Side-chain replacements in a minibinder against a RelB/DinJ antitoxin

Greasy and charged side chains lie close together in the C-terminal region of this RelB/DinJ family addiction module antitoxin from Lactobacillaceae. A binder must cover the former without stranding the latter away from water. None of these binders was made or assayed; all structures and binding effects were computed.

Target: MSQTKRIQANVNKEVAIQAEMIINELGLTPTAVINSLYKKIAATGEIPFSFKLTPDQLADLELKELVKKIPEEKIRSKQELEDFFDED

Starting minibinder, 93 residues: DDDDDGGLSPEQREYADRQIGKNLRAIQSIEEAIEEGDVSDEDLQAMLEFLEKQITKNEKTYEKSGSRRIMNLIGRLWEMFYKTQAAFRAKLQ

The predicted pose of the binder on its target:
Amino acid sequence: MSQTKRIQANVNKEVAIQAEMIINELGLTPTAVINSLYKKIAATGEIPFSFKLTPDQLADLELKELVKKIPEEKIRSKQELEDFFDED
Amino acid sequence: DDDDDGGLSPEQREYADRQIGKNLRAIQSIEEAIEEGDVSDEDLQAMLEFLEKQITKNEKTYEKSGSRRIMNLIGRLWEMFYKTQAAFRAKLQ
């Protein structure tokens, strides 16, 4: 067997479960995916994905900040909806 | 910077941002009311009418601005509309 270097990382549990389900459906293992990533980086001199938020992810974050500016209310009836919004 | 403000003044931008936040709070409150099961048929009808009105309004805004924030909000409004519609249909049975 060739020499190997051990790589360790802590990954969020829910993310890891979801990612490993997909990896397994593709017929791969987490180790195979990590090894392929290292081989690609070594061969190309690049990291083969971006560390940027997508426009949709950015929009999600912005909306979360906007809602924080509005106090929570229990709104159920037509009158309460109208009182909460004064526009048509 | 791609989803800036569509040429809005600072005052117009602040108003638009407040309306987005209000829509999100209303969606949150509607969802909670449905999950708790303490809504009347009249309330569900009002919720559906409100959601349709907000969808129409925000679609017009999206046509003018192309704003990704507005597009995201429209998607959330539609999701809540279908959930509310399902709850209303379940009560009619």
């Amino acid at each position: 067997m060739s020499q190997t270097k051990r790589i360790q990382a802590n990954v969020n549990k829910e993310v890891a479960i979801q990612a490993e389900m997909i990896i397994n459906e593709l017929g791969l293992t987490p180790t195979a995916v990590i090894n392929s990533l290292y081989k690609k980086i070594a061969a190309t001199g690049e990291i083969p994905f971006s560390f940027k938020l997508t426009p949709d992810q950015l929009a999600d974050l912005e909306l979360k900040e906007l809602v924080k500016k509005i106090p929570e209310e229990k709104i159920r009836s037509k009158q309460e909806l109208e009182d909460f919004f004064d526009e048509d | 910077d791609d989803d800036d403000d569509g040429g809005l003044s600072p005052e117009q931008r602040e108003y638009a941002d407040r309306q987005i936040g209000k829509n999100l709070r209303a969606i949150q409150s509607i969802e909670e009311a449905i999950e708790e099961g303490d809504v009347s048929d009249e309330d569900l009808q009002a919720m559906l009418e409100f959601l349709e009105k907000q969808i129409t309004k925000n679609e017009k805004t999206y046509e003018k601005s192309g704003s990704r924030r507005i597009m995201n909000l429209i998607g959330r409004l539609w999701e809540m509309f279908y959930k509310t519609q399902a709850a209303f249909r379940a009560k009619l049975q």

Each variant was compared with the baseline, the best design up to that point. Replacements always refer to the binder.

Arg18Gln with Asp43Asn left predicted affinity about the same. Position 18 only grazed target Ile70 in either form. Asn43, in helix 2, kept the contact with target Arg76 and added a backbone hydrogen bond there and packing against Ser77, without evident benefit.

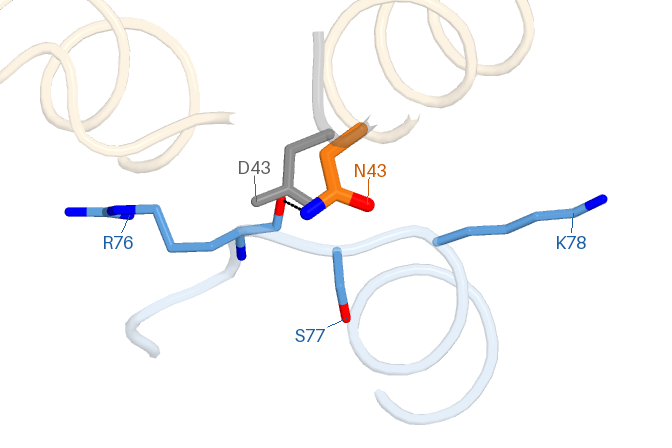
Asp43Asn beside target Arg76, Ser77 and Lys78, with the old side chain gray, the new one orange and target residues blue. Here and below, any dashes link polar atoms that lie close in one sampled model; the description keeps to bonds found in a majority of the models.

Asp3Glu with Arg25Phe gave a large predicted loss, and no reliable complex emerged. Asp3 had no lasting target contact. Arg25, in helix 1, had hydrogen-bonded to the backbone of target Val67 and Ile70, lain against Phe84 and formed a salt bridge with Glu72. Phenylalanine cannot supply those polar interactions, which probably explains the loss.

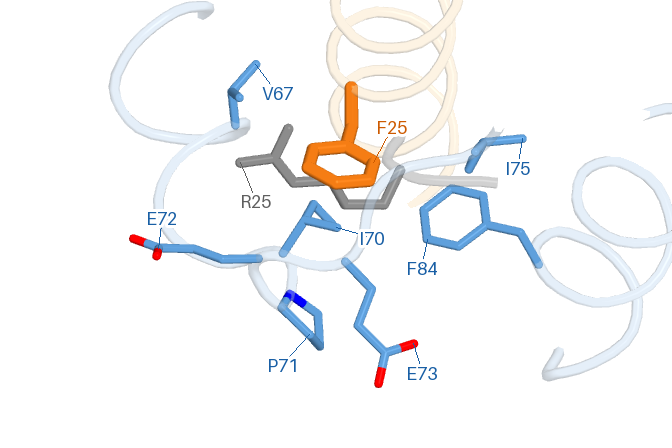
Arg25Phe near target Val67, Ile70, Glu72 and Phe84.

Ala26Thr with Glu36Ala was expected to be a much weaker binder, and its placement was uncertain. Ala26 had lightly touched target Ile75, Phe84 and Phe85, and Glu36 had brushed Lys74. Branched threonine may have crowded the hydrophobic patch, but these faint contacts did not settle the cause.

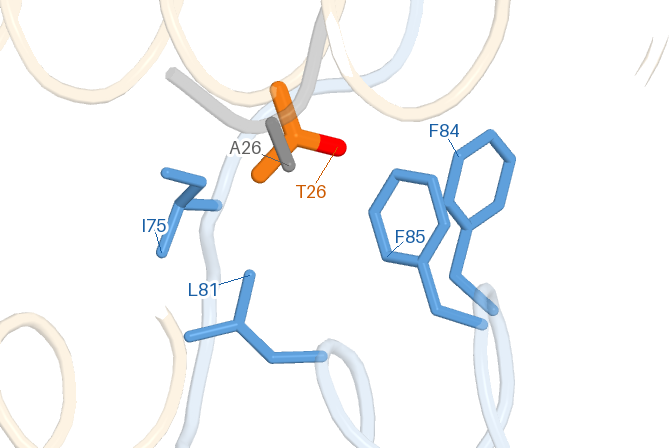
Ala26Thr near target Ile75, Leu81, Phe84 and Phe85.

By the model, Leu24Phe with Lys53Arg was less likely to bind, and no dependable pose was found. Lys53 had made no steady contact, whereas Leu24 had rested on target Leu63 and Val67. A rigid ring may have fitted this aliphatic surface poorly.

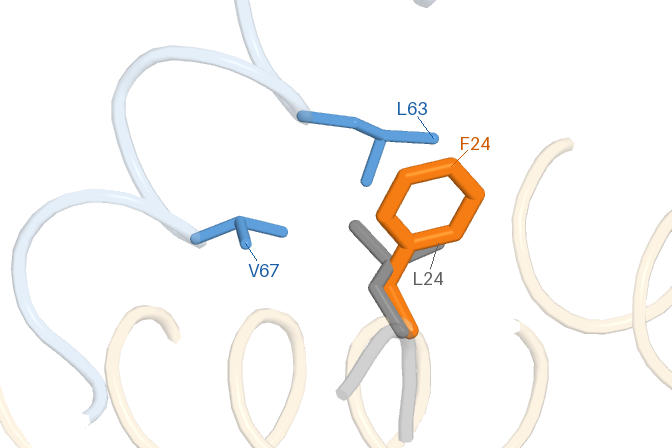
Leu24Phe beside target Leu63 and Val67.

The predicted effect of Lys22Glu with Arg68Lys was strongly negative, leaving the binding geometry unresolved. Lys22 had lain across target Ile70, Phe84 and Phe85, and Arg68 against Pro55. Glutamate offers less hydrocarbon than lysine and may have been repelled by the target's acidic tail.

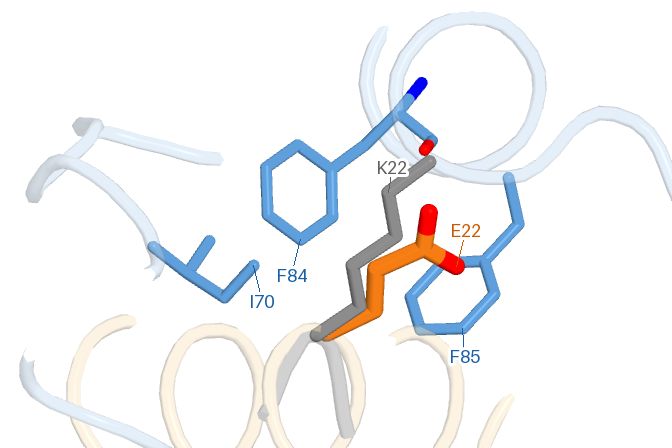
Lys22Glu, overlaid on the earlier pose, with target Ile70, Phe84 and Phe85.

Predicted affinity fell with Arg18Met and Ala33Gln, and the complex could not be modelled with confidence. Position 18 was peripheral and had tolerated glutamine. Ala33 had sat against target Arg76, so the longer side chain there was the likelier cause.

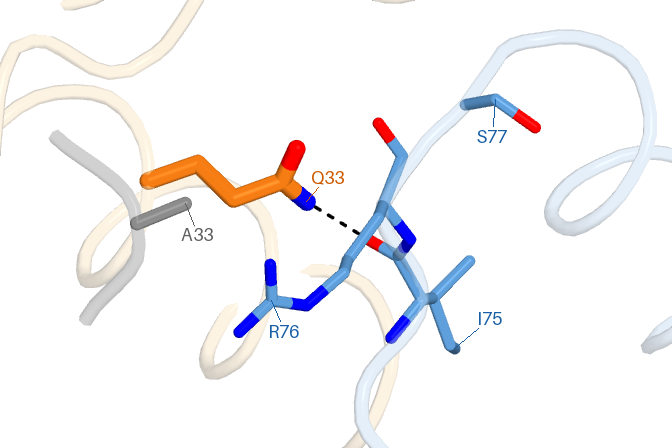
Ala33Gln beside target Ile75, Arg76 and Ser77.

Phe50Leu with Gln54Lys produced a large predicted gain and became the baseline. In helix 2, Phe50 had contacted target Leu81 and Phe85. Leu50 met Leu81 and Glu82, while Lys54 reached Phe85 from a previously unengaged position. Binder Met47 gained target Ile75 and Ser77, and binder Val39 gained Arg76, although a few contacts elsewhere lapsed. The smaller leucine may have let the helix seat better.

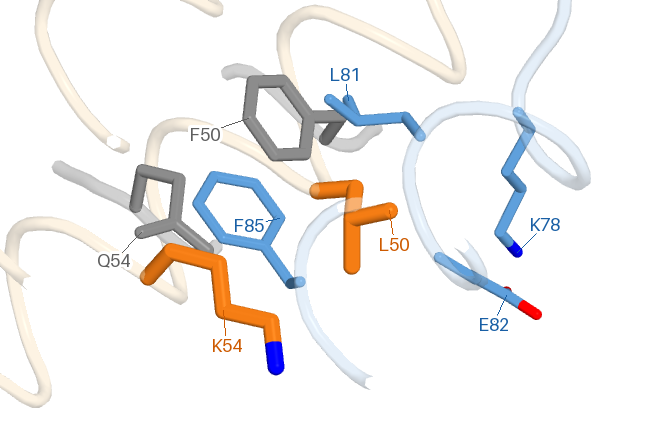
Phe50Leu and Gln54Lys with target Lys78, Leu81, Glu82 and Phe85.

Leu50Phe with Leu77Ala was expected to be a weaker binder. The restored ring touched more of the target, adding Lys78 and Phe85, but in helix 3 both Ala77 and Met80 lost hold of target Leu63. Either a poorer fit at position 50 or the uncovered leucine could have been responsible.

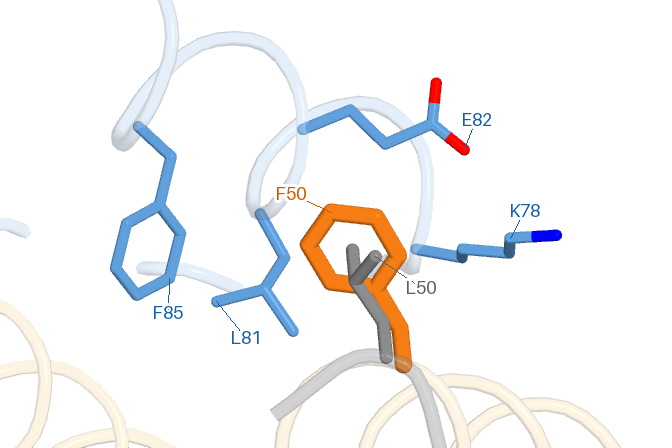
Leu50Phe with target Lys78, Leu81, Glu82 and Phe85.

Val39Leu with Met47Leu sharply lowered predicted affinity and yielded no trustworthy pose. Val39, in a loop, had touched target Arg76, and Met47 had run along the target from Ile75 to Lys78. Branched leucine may not have followed that stretch as flexible methionine did, though the added bulk at position 39 was also suspect.

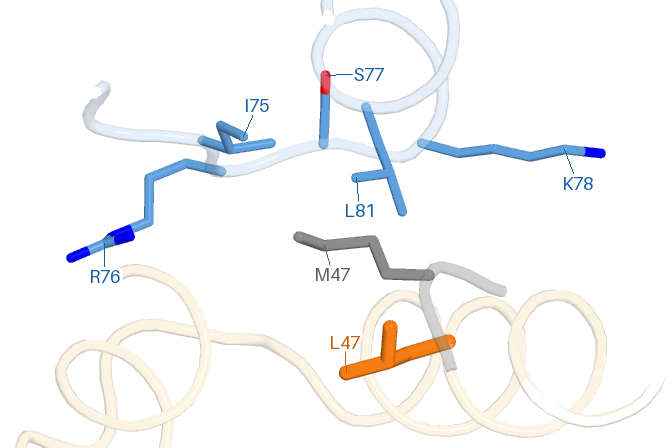
Met47Leu, overlaid on the earlier pose, along target Ile75 to Lys78 and Leu81.

Glu31Gln with Lys54Gln had essentially no predicted effect, so the baseline stood. Position 31 stayed clear of the target, and Gln54 lay against target Phe85 as lysine had. This suggested that Leu50 accounted for most of the earlier gain.

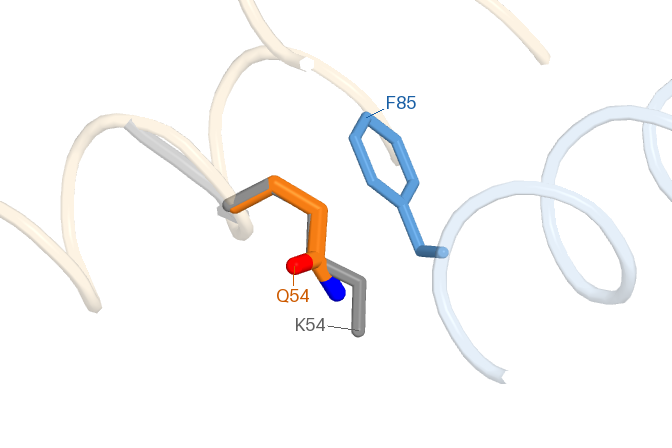
Lys54Gln beside target Phe85.

Ile20Glu with Glu36Ala was far less likely to bind, by the model, and lacked a credible pose. Ile20 had covered target Leu66, a poor neighbour for a carboxylate. Glu36 formed a salt bridge with target Arg76 in this baseline, so both replacements removed a plausible support.

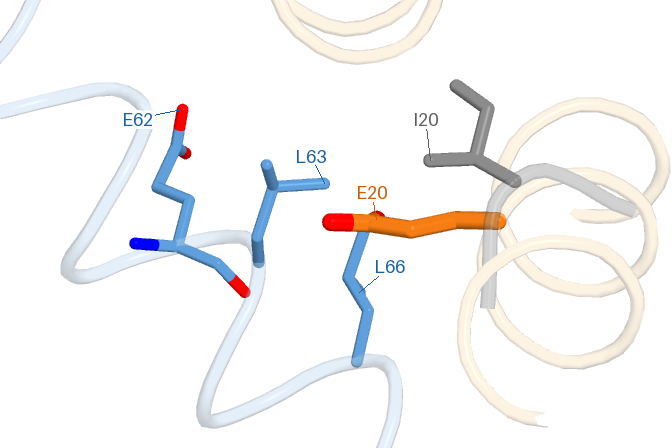
Ile20Glu, overlaid on the earlier pose, near target Glu62, Leu63 and Leu66.

A large predicted loss followed Arg25Leu with Met47Tyr, and the binder's position was ill defined. Like phenylalanine, leucine could not reproduce the bonds from Arg25 to the target backbone and Glu72. Tyrosine also put a bulky ring where methionine had followed target Ile75 to Lys78. Either could have sufficed.

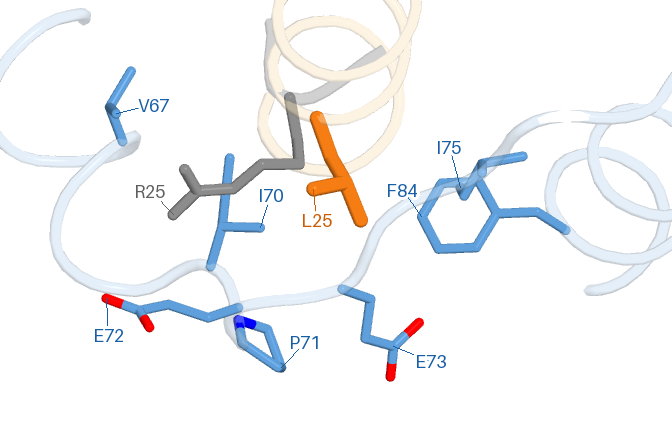
Arg25Leu near target Val67, Ile70, Glu72 and Phe84.

Ile20Asn with Asn72Val was expected to bind much more weakly, with no reliable pose. Asn72, in helix 3, had only skimmed target Ala59. Ile20 had again given way to a polar residue, consistent with a need for hydrophobic cover over target Leu66.

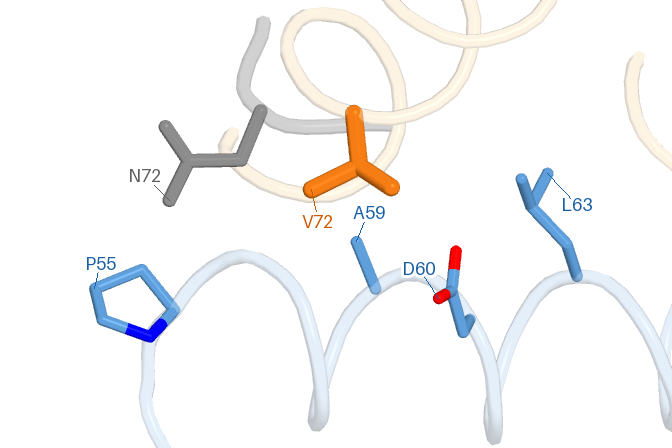
Asn72Val, overlaid on the earlier pose, near target Pro55, Ala59, Asp60 and Leu63.

Predicted affinity rose with Ser29Gln and Leu73Met, and this variant became the baseline. Gln29 preserved the serine's hydrogen bonds to target Ile75 and Arg76 and added packing against Lys74. Met73 kept target Ala59 and Leu63 while extending to Glu62 and Leu66. Binder Arg76 gained a salt bridge to target Asp56, whereas those from binder Arg25 and Arg69 disappeared. Longer reach may have helped at either replaced position.

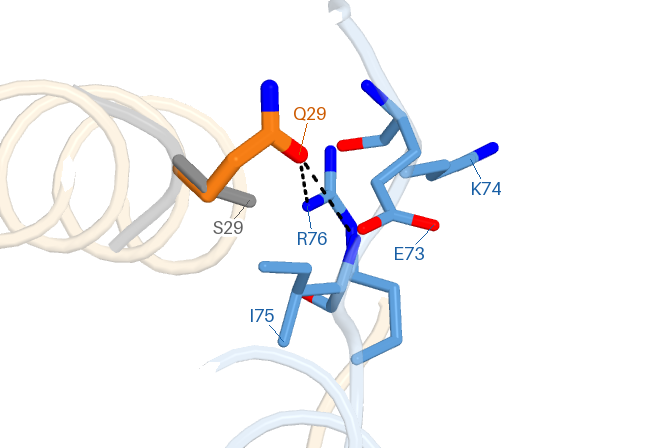
Ser29Gln beside target Glu73, Lys74, Ile75 and Arg76.

Ile30Pro with Arg69Phe had a strongly negative predicted effect. Position 30 lost its faint contact with target Leu81, and position 69 moved from target Glu62 to Leu58. Some contacts formed elsewhere, but the salt bridge to target Asp56 vanished. Proline lacks a backbone amide hydrogen and may have distorted helix 1, while phenylalanine removed a positive charge near an acidic surface.

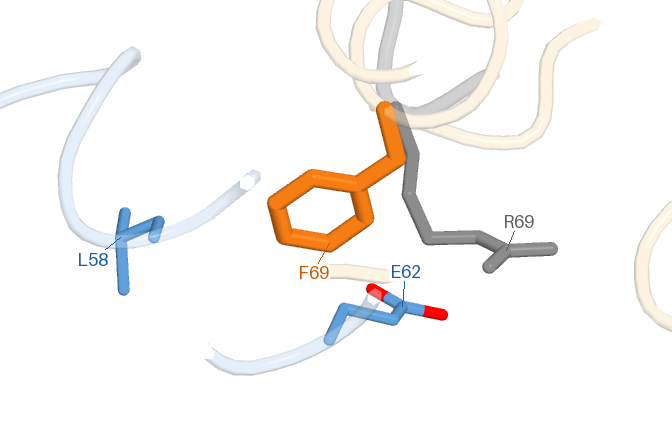
Arg69Phe near target Leu58 and Glu62.

Ser9Thr with Asp43Glu made no appreciable difference to predicted binding and was not retained. Position 9 remained unengaged. Unlike the aspartate, Glu43 reached target Ser77 and hydrogen-bonded to the Lys78 backbone, but binder Met47 lost target Leu81. As with asparagine, extra contacts here brought no evident advantage.

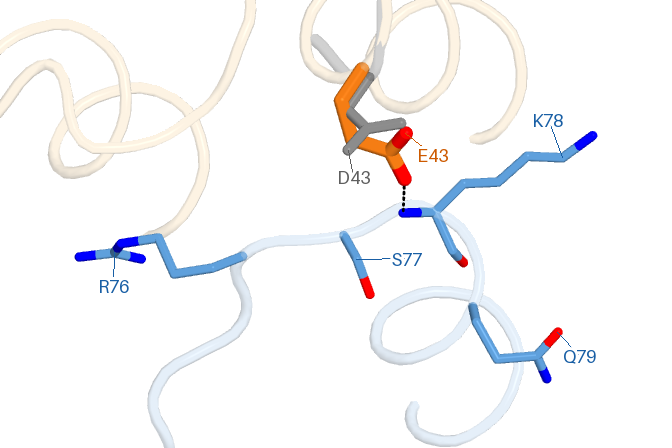
Asp43Glu beside target Arg76, Ser77, Lys78 and Gln79.

Predicted affinity held level with Asp2Pro and Glu11Ala, leaving the baseline in place. Neither position engaged the target before or after, although binder Arg18 lost its packing against target Asp88.

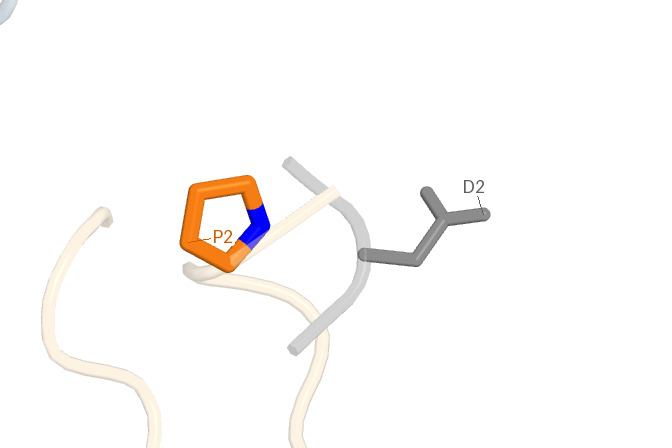
Asp2Pro, with the old binder overlaid on the new pose and no target residue near enough to draw.

The best design carried Ser29Gln, Phe50Leu, Gln54Lys and Leu73Met. It was expected to be a much stronger binder than the start, and its interface was modelled with confidence.

Final design: DDDDDGGLSPEQREYADRQIGKNLRAIQQIEEAIEEGDVSDEDLQAMLELLEKKITKNEKTYEKSGSRRIMNMIGRLWEMFYKTQAAFRAKLQ

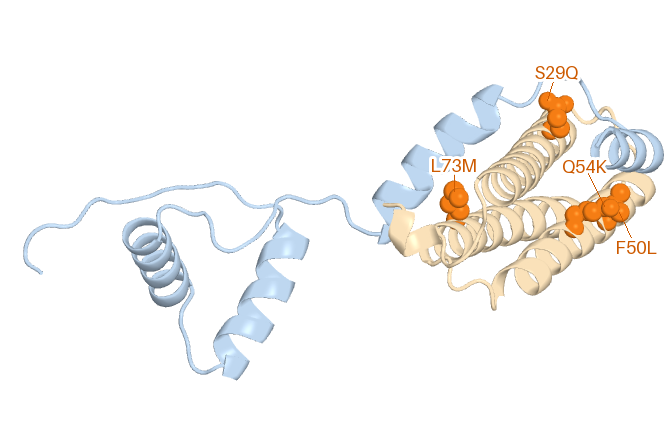
The final complex, with the target pale blue, the binder pale orange and the side chains that differ from the start as orange spheres.

The predictions favored aliphatic cover for target Leu63, Leu66 and Val67, supplied by binder Ile20, Leu24, Met73 and Leu77. They favored Arg25 bonding to the target backbone, Lys22 lying across target Phe84 and Phe85 near Asp88, and binder Arg76 facing target Asp56 and Asp60. Around the target's Lys74 to Lys78 stretch, the preferred design used Gln29 for hydrogen bonds, Met47 for flexible packing, and Glu32, Glu36 and Asp38 as counter-charges. Against target Leu81, leucine appeared preferable to phenylalanine at binder position 50, while position 54 accepted lysine or glutamine.

Because replacements came in pairs, the cautions are inferences. On the binder, the predictions argued against polar residues at position 20, an acid at 22, hydrophobic substitutes at 25, larger side chains at 24, 26 and 33, branching or rings at 47, alanine at 36 and proline within helix 1. Additional contacts alone did not ensure a predicted gain.